User: The target is a YlxR family protein from Bacillota: MKPRKIPMRKCVVSQQLYPKKELTRIVRQGDGTVAIDPSGRLNGRGAYISLNPELALKAKKSKVFERQLEVSIPDSFYDELFAYLEHKKARSLLGL
The starting nanobody, numbered sequentially along its chain, is: EVQLVESGGGLVQAGGSLRLSCAASGFTVSDAISYWYRQAPGKEREWVAAIIRSGKTMYADSVKGRFTISRDNSKNTVYLQMNSLKPEDTAVYYCNVVLFNSDGTYDRYWGQGTQVTVSS

Backbone model:
Amino acid sequence: MKPRKIPMRKCVVSQQLYPKKELTRIVRQGDGTVAIDPSGRLNGRGAYISLNPELALKAKKSKVFERQLEVSIPDSFYDELFAYLEHKKARSLLGL
Amino acid sequence: EVQLVESGGGLVQAGGSLRLSCAASGFTVSDAISYWYRQAPGKEREWVAAIIRSGKTMYADSVKGRFTISRDNSKNTVYLQMNSLKPEDTAVYYCNVVLFNSDGTYDRYWGQGTQVTVSS
Repeated sequence: MKPRKIPMRKCVVSQQLYPKKELTRIVRQGDGTVAIDPSGRLNGRGAYISLNPELALKAKKSKVFERQLEVSIPDSFYDELFAYLEHKKARSLLGL
Repeated sequence: EVQLVESGGGLVQAGGSLRLSCAASGFTVSDAISYWYRQAPGKEREWVAAIIRSGKTMYADSVKGRFTISRDNSKNTVYLQMNSLKPEDTAVYYCNVVLFNSDGTYDRYWGQGTQVTVSS
């Protein structure tokens, strides 16, 4: 991968590199709960997913987050992630 | 046949309140992720609020603390309670749902929209 001015991170679902601002951090917190981490400031083991809401559906089926974060993840989290990624994708298209 | 019919829009003074309704038919609202979007003149449609299948709610920062999305499963209806309205909330408000299929795909449906106008 060639160097760039924009920081790049890997989407754990697609295994592709994206600019950091196009990624959402998912974190396993100290109490064992999984949360969406918009600021990147939450403590814990994290993984990144890109803006495509369909990746939330793929992640649910493949259990990639559960393996990566070593935790059971409720179905409601994947609904939340799907809705959040739709919001973030829409903001990204507007340059926000 | 899936249908979404919004109602409750209108003209209101700044600081006022409105409650929007989205009556759904052809599916059970608790099986869907339901959204409210809005589109102001000359702007792109923006996500405002969501209620997921579990009943958990999510909001855009611009409306947090002022708007509440809810649903009444017995009436198969999604609501948006809008309080402390501002002129910048003026927009057409759209109900939107996502229904998940057994094959891992999903379908999205939009209502016709209802106009909300907030005068200063």

Expert: Every structure and binding outcome here is predicted, and none is measured.

User: Is Ile33Asn + Met58Tyr in the nanobody tolerated without loss of affinity?

Expert: No, predicted affinity falls sharply. CDR1's Ile33 originally rests against the target's Asp79, and CDR2's Met58 against its Glu80, Ala83 and Tyr84. The variant has no reliable placement, so either the polar asparagine or the stiffer tyrosine could be responsible.

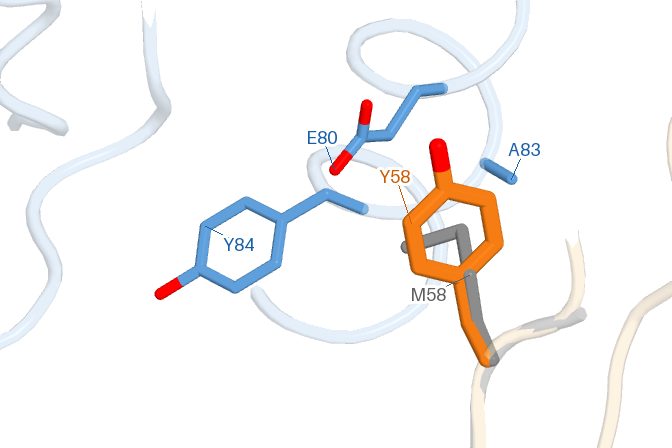
Met58Tyr is overlaid on the earlier pose near Glu80, Ala83 and Tyr84, with the old side chain gray, the new one orange and target residues blue. Only one of the repeated predictions is pictured each time, with dashes for its possible hydrogen bonds; only those that persist from model to model count as bonds in the text.

User: Can I order Ser54Leu + Lys56Arg without worrying about losing binding?

Expert: No, binding is expected to drop. In CDR2, Leu54 packs against the target's Ser76, which serine only grazes. Arg56 keeps lysine's salt bridge to the target's Glu80, but both position 56 and Met58 stop packing there, suggesting that charge pairing alone is not enough.

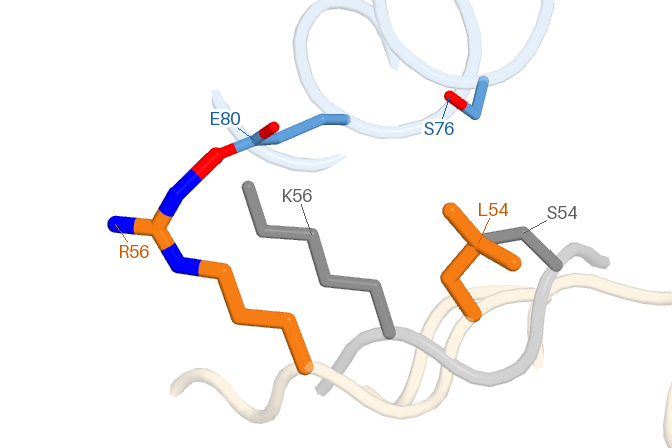
Ser54Leu and Lys56Arg are shown with the target's Ser76 and Glu80.

User: In which direction does Val98Gly + Tyr106Gln push binding?

Expert: Steeply downward, in the prediction. In the starting CDR3, Val98 touches the target's Phe82, and Tyr106 covers its Glu54, Leu57 and Phe82. No dependable pose emerges, plausibly because both edits strip hydrophobic cover from this patch.

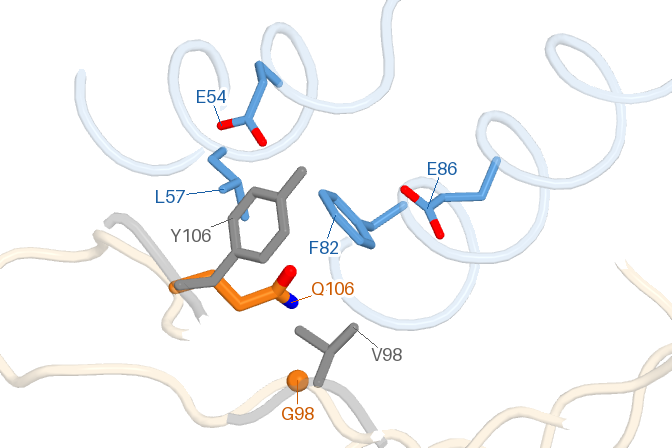
Val98Gly and Tyr106Gln appear with the target's Glu54, Leu57, Phe82 and Glu86.

User: Tell me what Val98Thr + Gly104Leu does to affinity for the target.

Expert: It raises predicted affinity, making this the best design so far. Threonine, shaped like valine, stays against the target's Phe82. Gly104 in CDR3 only brushes the target's Leu57, whereas leucine reaches its Lys58 and Lys61, whose long carbon stems suit a hydrophobic neighbor. The binder's Ile33 also gains Phe82, and its Asp103 forms a salt bridge with Lys61. The extra contact may explain the gain, though neither edit is tested alone.

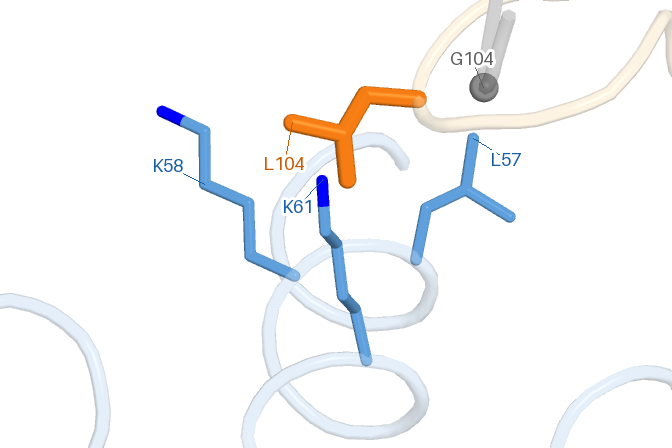
Gly104Leu is shown beside the target's Leu57, Lys58 and Lys61.

User: What consequence does Arg53Gly + Lys56His have for binding?

Expert: Modelled binding becomes much weaker. CDR2's Arg53, though near the target's positive Lys60, holds its Asp79 through a salt bridge and a backbone hydrogen bond, while Lys56 pairs with its Glu80. Removing both positive charges facing these acids probably explains why the variant finds no convincing position.

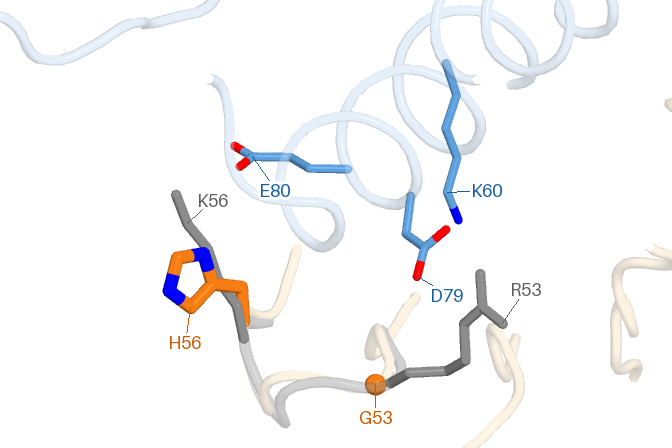
Arg53Gly and Lys56His appear with the target's Lys60, Asp79 and Glu80.

User: Is Ala50Asp + Tyr106Phe tolerated without loss of affinity?

Expert: Yes, predicted affinity even improves, and both edits join the best design so far. CDR2's Asp50 skims the target's Ala83, as alanine does, and also its His87. Phe106 keeps a ring against the target's Glu54 and Phe82 but loses Leu57. The binder's Tyr35 gains packing on Glu86, while Met58 leaves Ala83 and Tyr84. These mixed changes do not clearly explain the improvement.

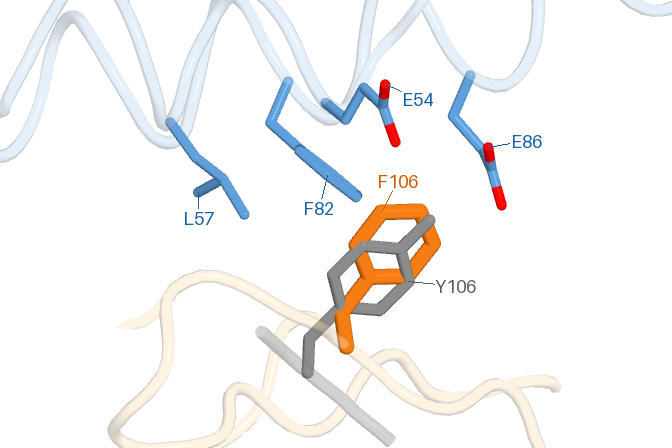
Tyr106Phe is shown with the target's Glu54, Leu57, Phe82 and Glu86.

User: Can I order Ile33Gly + Ser54Thr without worrying about losing binding?

Expert: No, expect a large drop. Ile33 by now spans the target's Asp79 and Phe82, while Ser54 hardly meets its Ser76. The new contacts cannot be placed reliably, but losing isoleucine's hydrophobic bulk seems the likelier cause.

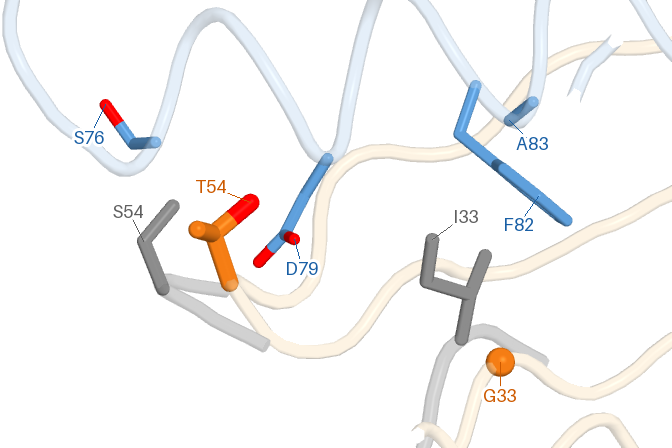
Ile33Gly and Ser54Thr appear with the target's Ser76, Asp79, Phe82 and Ala83.

User: In which direction does Arg53Gly + Phe100Gly push binding?

Expert: Far downward, by prediction, with no trustworthy pose. The glycines remove both Arg53's salt bridge to the target's Asp79 and the CDR3 ring lying on its Leu57 and Phe82. Either loss could be enough.

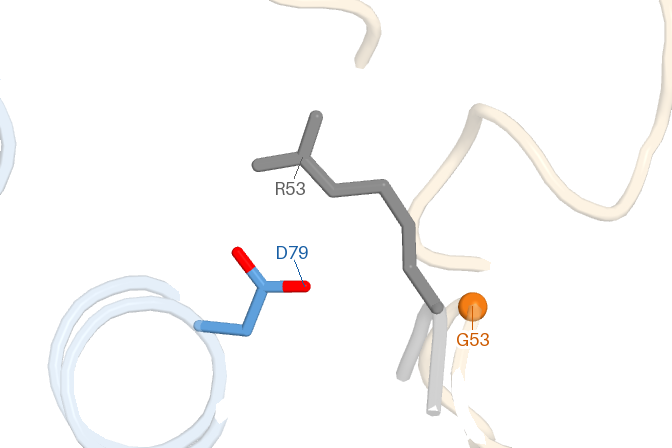
Arg53Gly is overlaid on the earlier pose beside the target's Asp79.

User: Tell me what Asp50Glu + Leu104Gly does to affinity.

Expert: It lowers computed affinity greatly, leaving the pose uncertain. Asp50 sits lightly by the target's Ala83 and His87, where a longer acid might fit poorly, and glycine gives up Leu104's packing on its Lys61. The starting design does dock with Gly104, so that edit may not be the whole explanation.

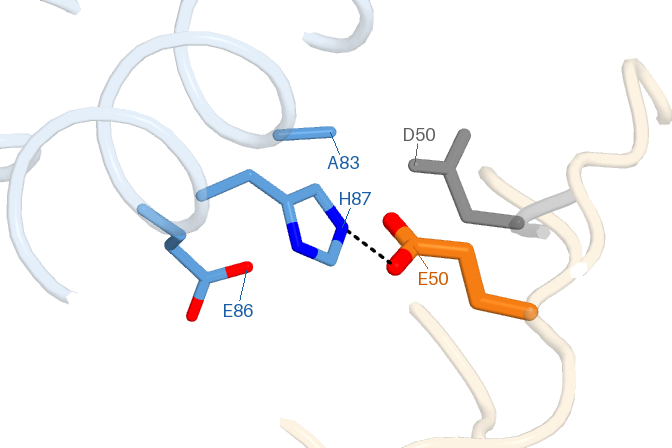
Asp50Glu is shown near the target's Ala83, Glu86 and His87.

User: What consequence does Tyr35Pro + Phe100Ser + Leu104Phe have for binding?

Expert: Predicted binding becomes far weaker, and no arrangement is convincing. Beforehand, CDR1's Tyr35 lies on the target's Ala83 and Glu86, Phe100 on its Leu57 and Phe82, and Leu104 on its Lys61. Proline may distort the nanobody's strand and serine offers little hydrophobic surface, so Phe104 cannot be judged separately.

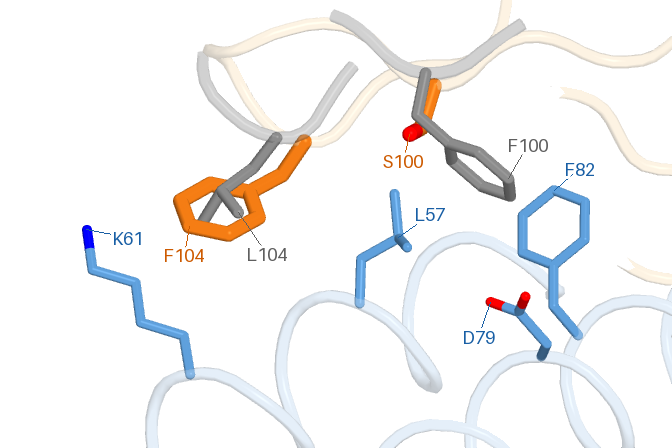
Phe100Ser and Leu104Phe are overlaid on the earlier pose near the target's Leu57, Lys61, Asp79 and Phe82.

User: Is Tyr35Leu + Ile52Tyr + Thr98Ile tolerated without loss of affinity?

Expert: No, the predicted loss is large, and the binding mode is unresolved. Leucine removes Tyr35's ring from the target's Ala83 and Glu86. Tyrosine enlarges CDR2's Ile52, which nestles against the target's Ser76, Asp79 and Glu80, and isoleucine adds bulk beside its Phe82. All three can make hydrophobic contacts, so shape may be the problem.

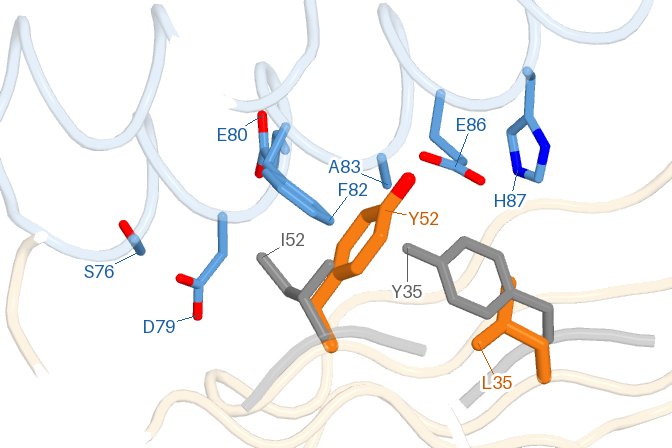
Tyr35Leu and Ile52Tyr appear along the target's surface from Ser76 to His87.

User: Can I order Phe100Trp + Leu104Trp without worrying about losing binding?

Expert: No, predicted binding drops. Trp100 retains the target's Leu57 and Phe82, and Trp104 adds Leu57 to the Lys61 contact. In CDR2, Lys56 gains packing on the target's Glu80, but Ile52 loses Ser76. The larger rings may nudge the nanobody out of its preferred fit.

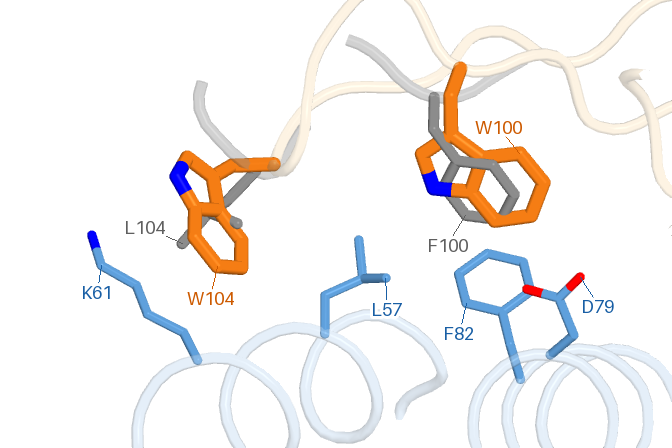
Phe100Trp and Leu104Trp are shown with the target's Leu57, Lys61, Asp79 and Phe82.

User: In which direction does Met58Phe + Asp103Ser + Thr105Ser push binding?

Expert: Upward in the prediction, so all three enter the best design so far. Phe58 packs on the target's Glu80, as methionine does. Asp103 no longer has a steady partner going in, and its replacement grazes the target's Leu57 and Lys61. Ser105, like threonine, just brushes Leu57. Lys56 loses its salt bridge to Glu80, which therefore seems dispensable here. The contacts offer no clear reason for the gain.

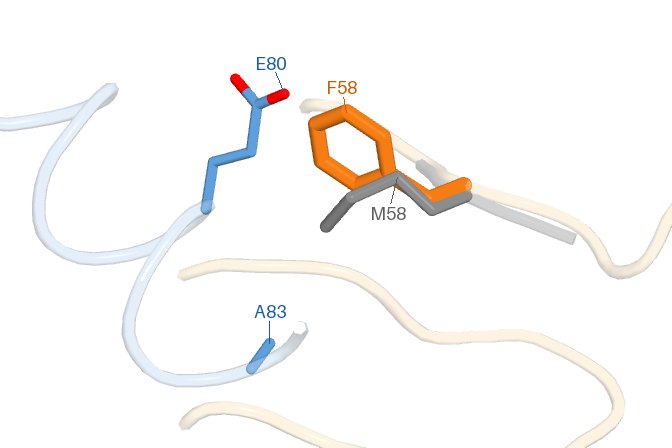
Met58Phe is shown beside the target's Glu80 and Ala83.

User: Tell me what Arg53Ser + Phe100Asn does to affinity.

Expert: It lowers predicted affinity severely, with no settled pose. Serine cannot replace arginine's salt bridge to the target's Asp79, and asparagine is a poor substitute for a ring against its Leu57 and Phe82. Polar side chains seem to rescue this pair no better than glycines.

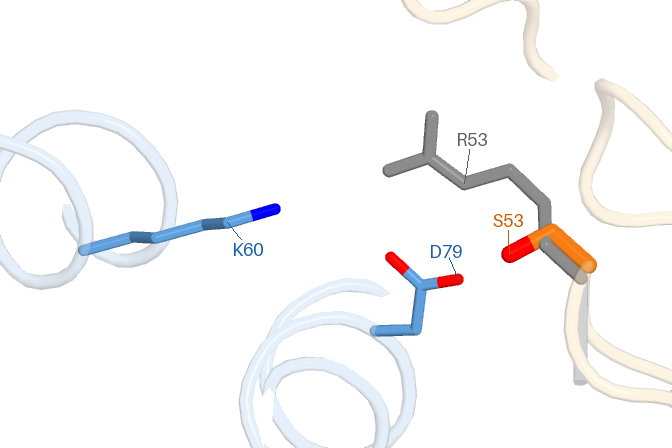
Arg53Ser is overlaid on the earlier pose near the target's Lys60 and Asp79.

User: What consequence does Thr98Val + Phe106Tyr have for binding?

Expert: Computed binding becomes much weaker, although both edits restore starting residues. Val98 still meets the target's Phe82. Phe106 by now touches the target's Glu54, Leu57 and Phe82, and tyrosine loses Glu54. The binder's Ile33 slips off Phe82, its framework Tyr37 leaves His87, and its Tyr35 trades packing on Glu86 for a hydrogen bond. Small changes here apparently shift the wider interface.

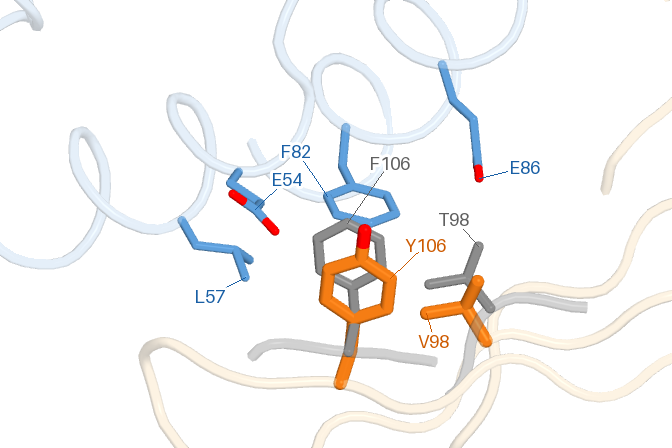
Thr98Val and Phe106Tyr appear with the target's Glu54, Leu57, Phe82 and Glu86.

User: Is Asp50Gly + Arg53His tolerated without loss of affinity?

Expert: No, modelled affinity falls steeply, and the placement is unreliable. Asp50 has only glancing contact with the target's Ala83 and His87, whereas Arg53 grips its Asp79. Histidine, shorter and mostly neutral, is the likelier cause, though glycine could also loosen CDR2.

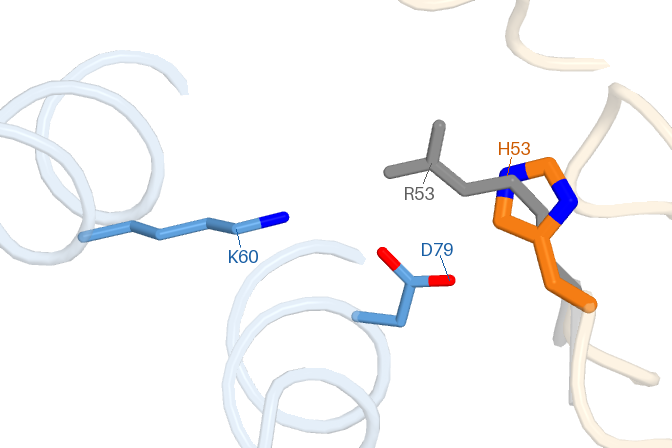
Arg53His is overlaid on the earlier pose near the target's Lys60 and Asp79.

User: Which design is best overall, and what does this target want from a binder?

Expert: The best carries Ala50Asp + Met58Phe + Val98Thr + Asp103Ser + Gly104Leu + Thr105Ser + Tyr106Phe, with a confidently modelled interface and far better predicted binding than the start: EVQLVESGGGLVQAGGSLRLSCAASGFTVSDAISYWYRQAPGKEREWVADIIRSGKTFYADSVKGRFTISRDNSKNTVYLQMNSLKPEDTAVYYCNVTLFNSSLSFDRYWGQGTQVTVSS

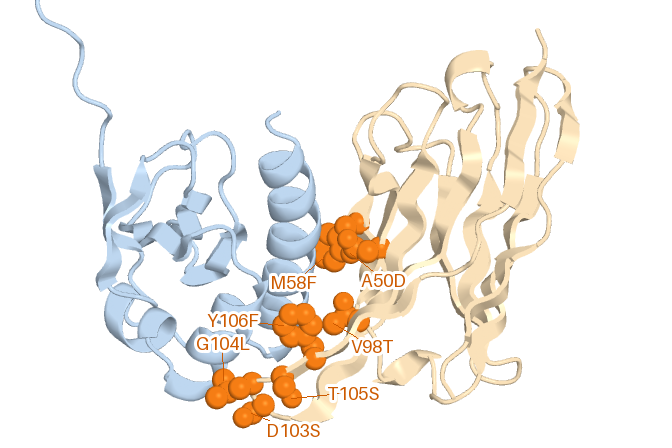
The final complex shows the target in pale blue, the binder in pale orange and the changed side chains as orange spheres.

The predictions favor hydrophobic cover over the target's helical Leu57 and Phe82, supplied by phenylalanines at binder positions 100 and 106. Compact Thr98 and Ile33 also meet Phe82, and Leu104 extends the cover to the target's Lys58 and Lys61.

They also favor arginines at binder positions 53 and 108, paired with the target's Asp79 and Glu86. Branched Ile52 and aromatic Phe58 pack around the target's Glu80, and Tyr35 lies on its Ala83 and Glu86. From the framework, Tyr37 and Trp47 meet the target's His87, and Glu44 meets its Leu94 and Leu96. These three and Arg108 are never varied.

The predictions argue against replacing Arg53, making Ile33 or Phe100 small or polar, putting tryptophan at both 100 and 104, or restoring Val98 and Tyr106 together. Every variant combines edits, so advice about any single position remains an inference.